# Designing a minibinder against a Serratia transcriptional regulator

A tryptophan on a short strand is the most distinctive residue of this site on a Serratia transcriptional regulator. Nearby runs a helix that mixes hydrophobic and charged side chains. The design facing it is a helical minibinder of 75 residues. All structures and binding effects described here are inferred by computation, and none has been observed experimentally.

Target sequence: MKALIGVMPEELIRKRILAIAKGEYQPQEREPKVWFTSMIALAQVLSNENIALLRLIDTARPETISQLAELSGRQVSNLSTTLKTLSGHGLVALEKQGRSVKPRALFTDFEIIVDQKLNARFSAA

Starting binder: MSEEEIFKELAKELGIPLPENIGFEKLQQLAEAMAKGSKAREFVQKYYEEEYNKGKSPEEIMEELLEKLEEFLKQ

Predicted complex (target, then binder):
């Protein structure tokens, strides 16, 4: 599944969400749902390695973080940190399965949108 | 308005406390659902109050809230 990713300063992202909550703005279907505050912030999270990790989760369907560690060659502690970061951006779901956590990739492909119309709309608000 | 002031306004508009570490994607999903009707707003506020009274933190409540909201909306 493909994510539409938007990039705007944090103030503008929050202003847009506030307008949505108030019913003053309705996002169109083709507008981003995953947001980053800068291109640098995006690059730190959506590295080639992390994109490959998302695709590995989607294809191998590991039942636990320990299985994912074995498949990816990463340490469990590093994976847990990375997965929490990805989950915070809406890229991974972490499902509690008794004493373990099962990761699920929400997206494996990405479109990155830097849209001046969106930026301008919330800059004056 | 600073980012912090906008965040406080969001919490006021949504009628629930928000964890500071809530991601933009979850915050937008919540905002979209609650803007669509009073039934969703009532469900979210009631669910939050009930879980909070059980002693759960805002972070714990948010982990399950969006899934429960989707179930409530039934599509």
């Amino acid at each position: 599944m493909k994510a539409l990713i938007g990039v705007m300063p944090e103030e503008l992202i929050r202003k847009r969400i506030l307008a949505i909550a108030k019913g003053e703005y309705q996002p169109q279907e083709r507008e981003p749902k995953v947001w980053f505050t800068s291109m640098i912030a995006l690059a730190q999270v959506l590295s080639n390695e992390n994109i490959a990790l998302l695709r590995l989760i989607d294809t191998a369907r590991p039942e636990t973080i320990s299985q994912l560690a074995e498949l990816s060659g990463r340490q469990v502690s590093n994976l847990s940190t990375t997965l929490k970061t990805l989950s915070g951006h809406g890229l991974v779901a972490l499902e509690k399965q008794g004493r373990s956590v099962k990761p699920r990739a929400l997206f494996t492909d990405f479109e990155i949108i830097v849209d001046q119309k969106l930026n301008a709309r919330f800059s004056a608000a | 308005m600073s980012e912090e002031e906008i965040f406080k306004e969001l919490a006021k508009e949504l009628g629930i406390p928000l964890p500071e570490n809530i991601g933009f994607e979850k915050l937008q999903q919540l905002a979209e659902a609650m803007a669509k009707g009073s039934k969703a707003r009532e469900f979210v506020q009631k669910y939050y109050e009930e879980e909070y009274n059980k002693g759960k933190s805002p972070e714990e409540i948010m982990e399950e809230l969006l899934e429960k909201l989707e179930e409530f909306l039934k599509q």

The tryptophan is target W35, and the target helix includes E10, R14, I17, L18 and A21. Each variant is built on, and compared with, the best design so far, called the reference.

## Binder helix 1 beside target R14

The first substitution, F7L, replaces a binder phenylalanine that rests against target R14. It is predicted to be harmful. Leucine only grazes the arginine, and binder E3 loses its backbone hydrogen bond with that residue. The smaller side chain may support this end of the helix less well.

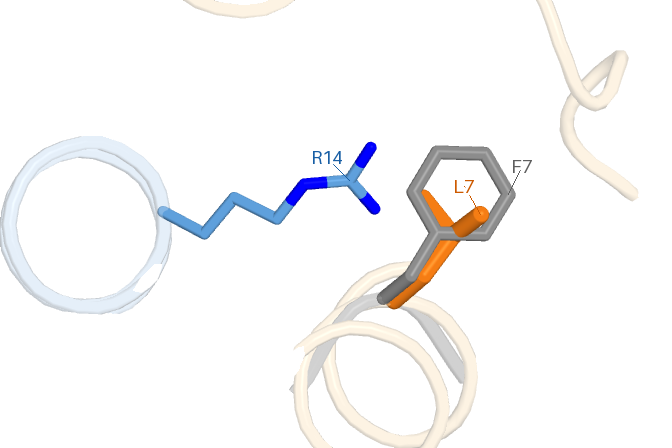
F7L beside target R14, with the old side chain gray, the new one orange and target residues blue. Dashes in these pictures mark polar contacts in a single prediction; the text goes by what most predictions agree on, which may be fewer bonds.

I6F alters the neighboring position, where isoleucine lies against target E11, R14 and K15. This change is predicted to be helpful, and the variant becomes the reference. The ring keeps R14 and reaches target I17, while binder M1 picks up target L18. Trading charged neighbors for a hydrophobic one plausibly suits an aromatic side chain.

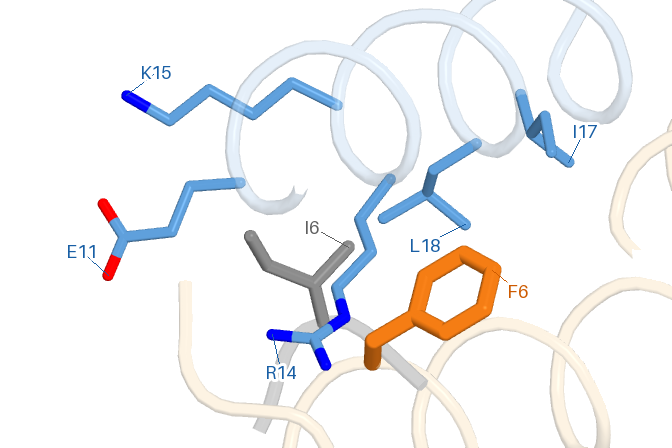
I6F with target E11, R14, K15, I17 and L18.

## Binder helix 2 and the hydrophobic stripe

In helix 2, F24L shrinks a ring that touches target E10, I13 and I17. The prediction is that it is harmful. Leucine retains E10 and I17 but loses I13, and binder Q28 shifts from target I20 to I17. With these neighbors, the smaller residue seems to fit less well.

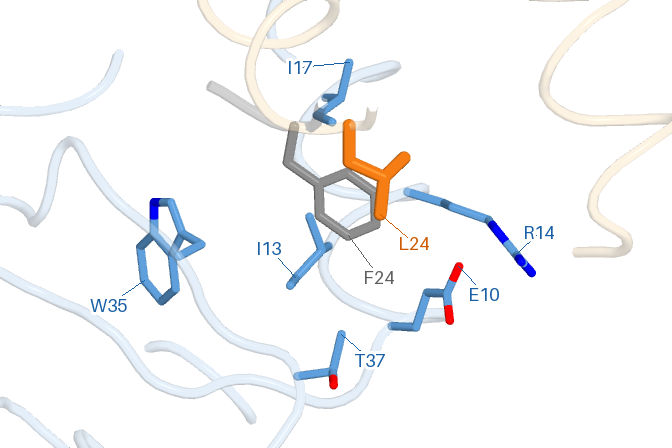
F24L with target E10, I13, R14, I17, W35 and T37.

The next variant combines E3K and A31L. Binder E3 touches target R14 and sits near the like charge of target E10, while binder A31 meets target I20 and A21. Together they are predicted to be very harmful. L31 adds target I17, but binder Q28 and E32 both lose I20. Leucine may wedge the helices apart, or lysine may be unwelcome beside R14; the pairing leaves this open.

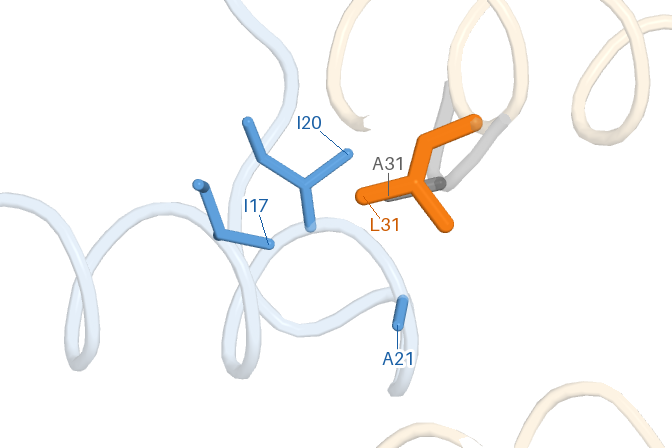
A31L with target I17, I20 and A21.

L10I and A31G change the binder leucine against target L18 and the same alanine against target I20 and A21. This pair, too, is predicted to be very harmful. No reliable bound arrangement emerges, so there are no new contacts to read. Glycine removes a methyl group and tends to weaken helices, and isoleucine branches close to the backbone, so either could contribute.

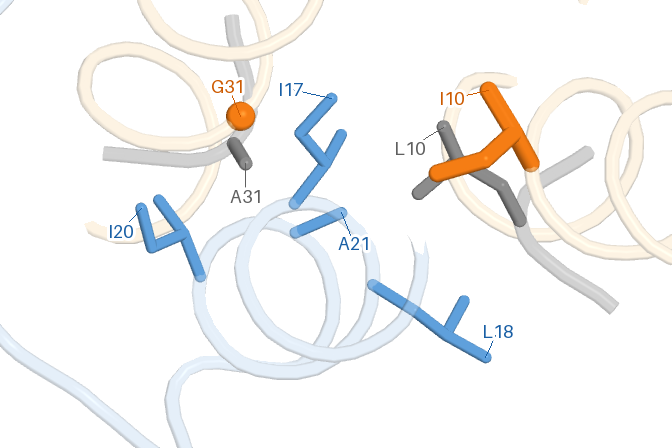
L10I and A31G with target I17, L18, I20 and A21.

## From the charged edge to the target strand

F6R puts a positive charge in place of the ring touching target R14 and I17. A strongly harmful effect is predicted. Arginine forms a salt bridge with target E11, but it gives up I17 and lies near target R14 and K15. The salt bridge apparently cannot pay for lost packing and positive neighbors.

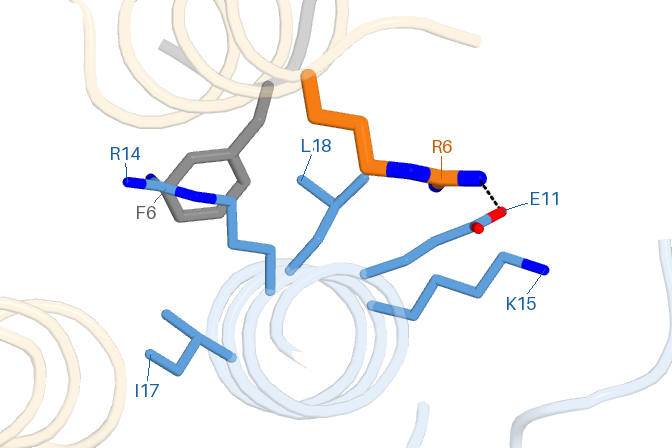
F6R with target E11, R14, K15, I17 and L18.

E25Q and Q28V come together. Binder E25 touches target G90, and binder Q28 hydrogen-bonds to target R16 and W35 while contacting I20. The combination is predicted to be helpful and is carried into the new reference.

Q25 now hydrogen-bonds to the backbone of target K33 and W35 and lies against V34 and H89, while V28 nestles against target I17 and W35. Salt bridges also appear from binder E3 to target R14 and from binder E9 to target K22. An amide can both donate and accept hydrogen bonds, which suits exposed backbone, and valine offers a compact nonpolar surface. Neither substitution is tested alone, so the credit stays with the pair.

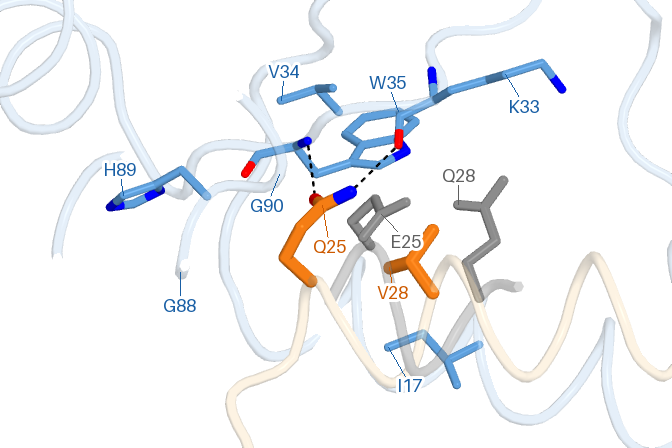
Q28V and E25Q with target I17, K33, V34, W35, G88, H89 and G90.

## The rim and its supporting residues

R41L, in binder helix 3, replaces an arginine that only brushes target A21. It is predicted to be harmful. Leucine finds no lasting partner, and contacts from binder F24 to target E10 and binder E32 to target I20 disappear. The effect may be indirect, since so light a contact hardly explains it.

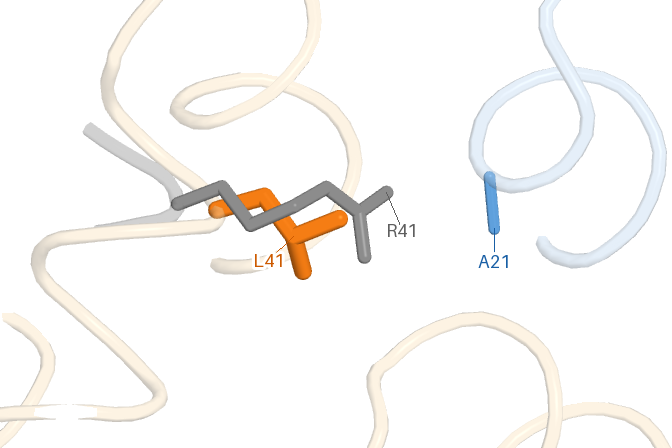
R41L beside target A21.

E3K returns, now with L27V. In this reference, binder E3 forms a salt bridge with target R14, and binder L27 touches target I17. The two are predicted to be harmful. Both new residues keep those neighbors, but the salt bridge is gone and binder A31 loses target I20. Charge reversal is a likely cause, although the shorter valine may share responsibility.

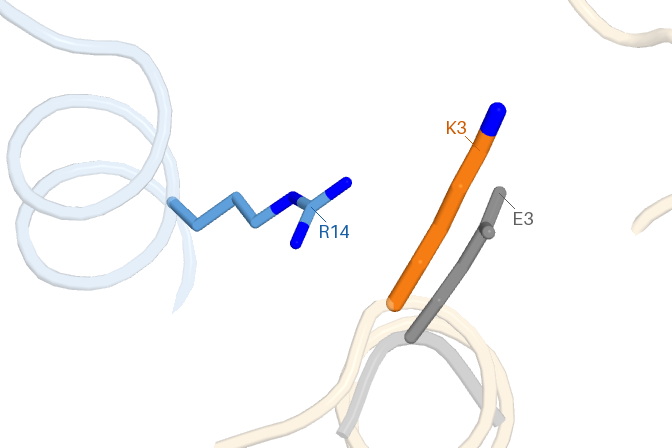
E3K beside target R14.

F7Y adds a hydroxyl to a binder ring that now has only marginal contact with target R14. The change is predicted to be harmless, with no clear gain, so the reference stands. Tyrosine makes no persistent target contact. Taken with F7L, this suggests that the ring may matter mainly for the binder's own packing.

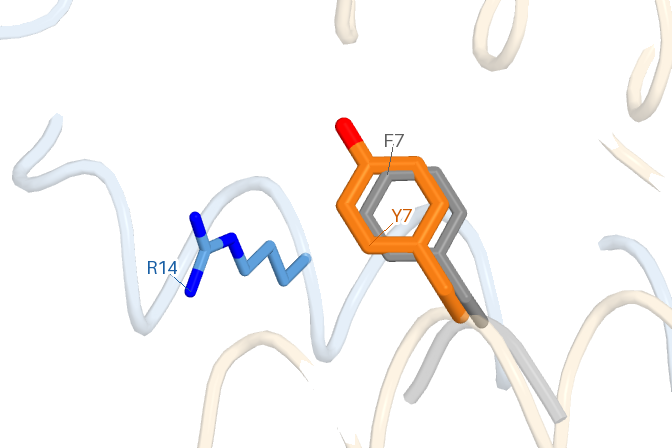
F7Y beside target R14.

In binder helix 4, E63R reverses the charge of a residue with no regular target partner. The prediction is again harmless, and the variant is not kept. Arginine also stays free of the target, as expected of a position outside the interface.

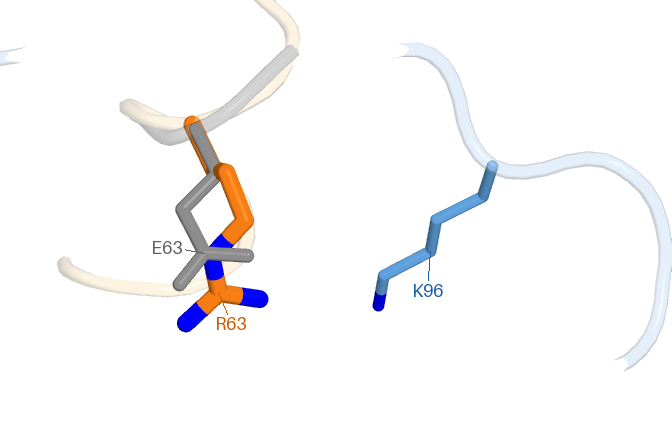
E63R with target K96.

## Binder helices 1 and 4

F6N exchanges the ring, which in this reference covers target R14, I17 and L18, for a small amide. It is predicted to be harmless, though not enough of a gain to replace F6. Asparagine loses the hydrophobic partners but stays against R14 and hydrogen-bonds to its backbone. That bond may compensate for the missing packing.

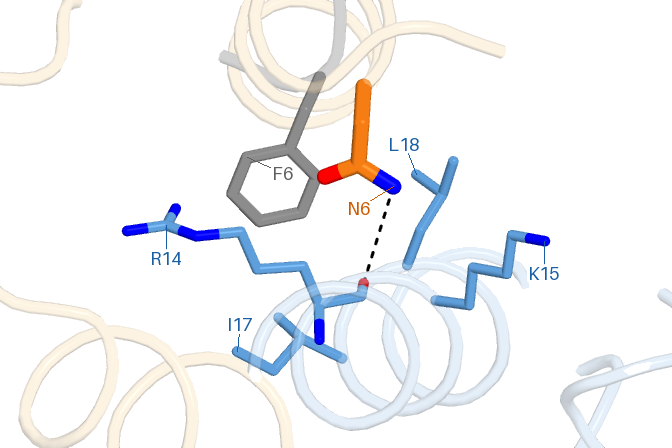
F6N with target R14, K15, I17 and L18.

F6I restores the starting residue in place of that same ring. Here the predicted effect is harmful. Isoleucine touches target R14 and L18 but misses I17, and binder E3 moves near the like charge of target E10. That charge also approaches with asparagine, so the likelier problem is that isoleucine offers neither the ring's reach nor the amide's hydrogen bond.

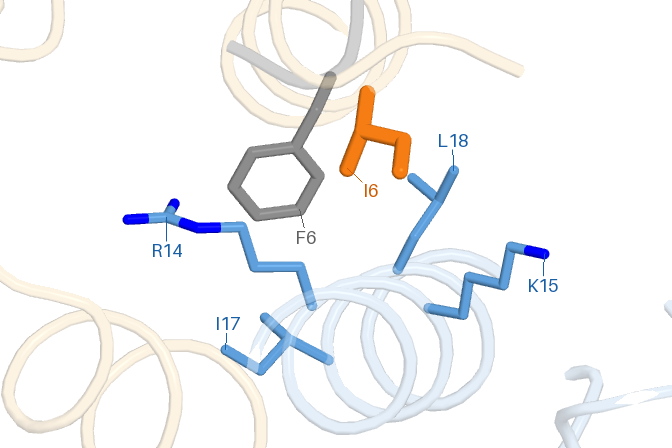
F6I with target R14, K15, I17 and L18.

E63K tries lysine in place of the binder glutamate that stands clear of the target. It is predicted to be harmless, and the reference is unchanged. Lysine makes no stable contact either. Binder E67 is no longer near the like charge of target E95, but this brings no evident benefit.

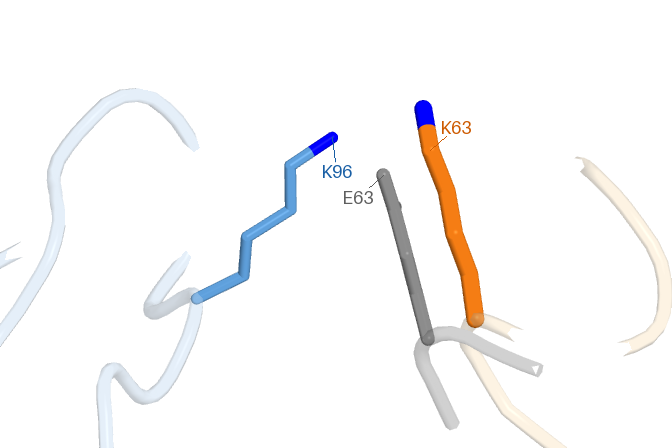
E63K with target K96.

## Binder helix 2 around target I17 and W35

Q25F and L27I replace the binder glutamine bonded to the backbone of target K33 and W35 and the leucine touching target I17. The variant is predicted to be harmful. F25 lies against target W35, F36, T37 and H89, but its ring cannot make the amide's hydrogen bonds, and I27 loses steady contact with the target. Either loss could outweigh the added packing.

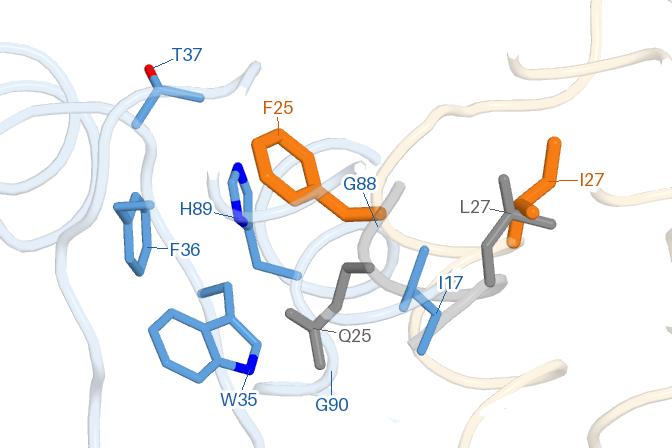
Q25F and L27I with target I17, W35, F36, T37, G88, H89 and G90.

F24L is now tried with Q25 and V28 present, where the binder ring touches target E10, I13, W35 and T37. This time it is predicted to be helpful, and it joins the reference. Leucine gives up W35 and T37 but holds E10 and I13 and gains I17. In the earlier setting it missed I13. With Q25 and V28 engaging the strand, helix 2 may sit so that leucine fits better, a reminder that a substitution's effect depends on its neighbors.

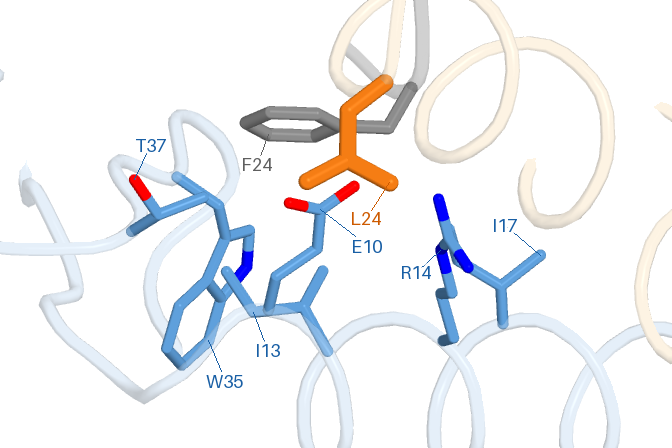
F24L with target E10, I13, R14, I17, W35 and T37.

E9Y and L24I alter the binder glutamate that touches target L18 and forms a salt bridge with K22, along with the leucine against target E10, I13 and I17. Jointly they are predicted to be harmless, and neither is retained. I24 keeps the same partners, while Y9 loses K22 and only skims L18. The salt bridge may be dispensable, or a new hydrogen bond from binder K26 to the backbone of target S87 may offset its loss.

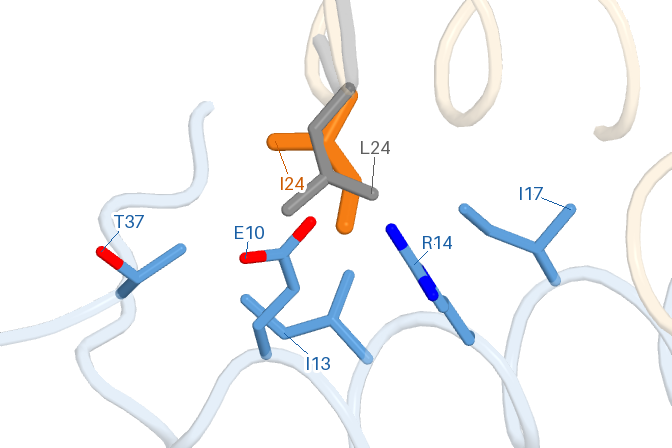
L24I with target E10, I13, R14, I17 and T37.

F6I and V28L change the binder ring on target R14 and I17 and the valine on target I17 and W35. The predicted result is very harmful. I6 misses I17 and L28 loses W35, while binder L24 slips off I17 and the binder E3 salt bridge to target R14 breaks. F6I alone was less damaging in an earlier reference, which suggests, without proving, that leucine is too long for position 28.

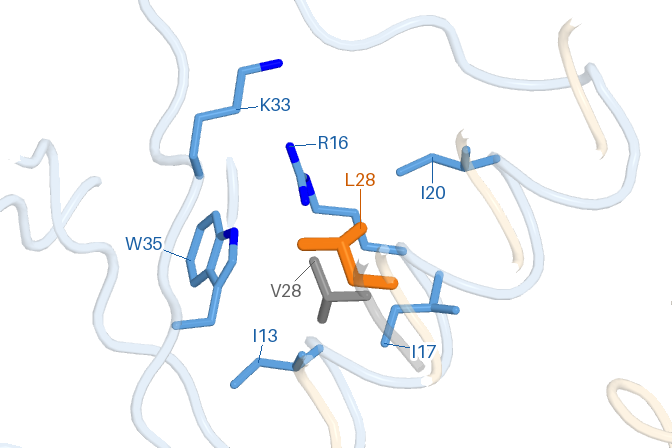
V28L with target I13, R16, I17, I20, K33 and W35.

## The complete interface

The best design carries I6F, F24L, E25Q and Q28V. It is predicted to bind far better than the starting design, and its interface is modelled with confidence.

Final binder: MSEEEFFKELAKELGIPLPENIGLQKLVQLAEAMAKGSKAREFVQKYYEEEYNKGKSPEEIMEELLEKLEEFLKQ

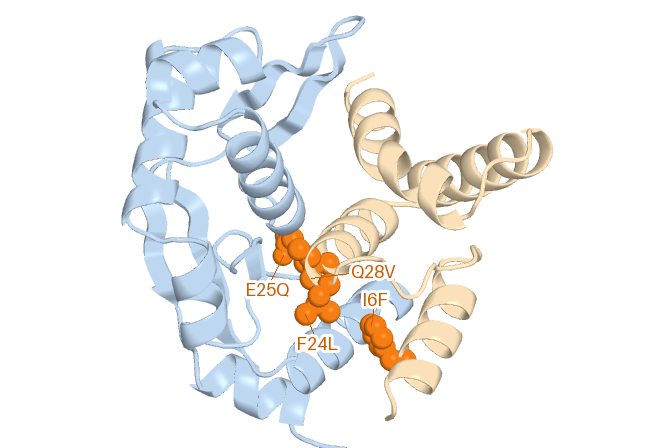
The final complex, with the target pale blue, the binder pale orange and side chains that differ from the start as orange spheres.

The predictions favor a hydrophobic cluster around target I17, supplied by binder F6, L10, L24, L27 and V28. Position 6 does well with phenylalanine and tolerates asparagine, whereas isoleucine and especially arginine fare worse. Position 24 prefers leucine to phenylalanine only once Q25 and V28 are present. That pair engages target W35, with an amide for the backbone and a compact nonpolar residue for packing.

Around this core, the predictions favor keeping alanine at binder position 31 against target I20, glutamate at 3 opposite target R14, an aromatic ring at 7 and arginine at 41. Position 63 accepts either charge. The changes to avoid are positive charge at binder positions 3 and 6, leucine at 28, a larger or smaller residue at 31, a ring at 25 and branching near the backbone at 10 and 27. Apart from position 6, these cautions all rest on paired substitutions and are correspondingly less certain.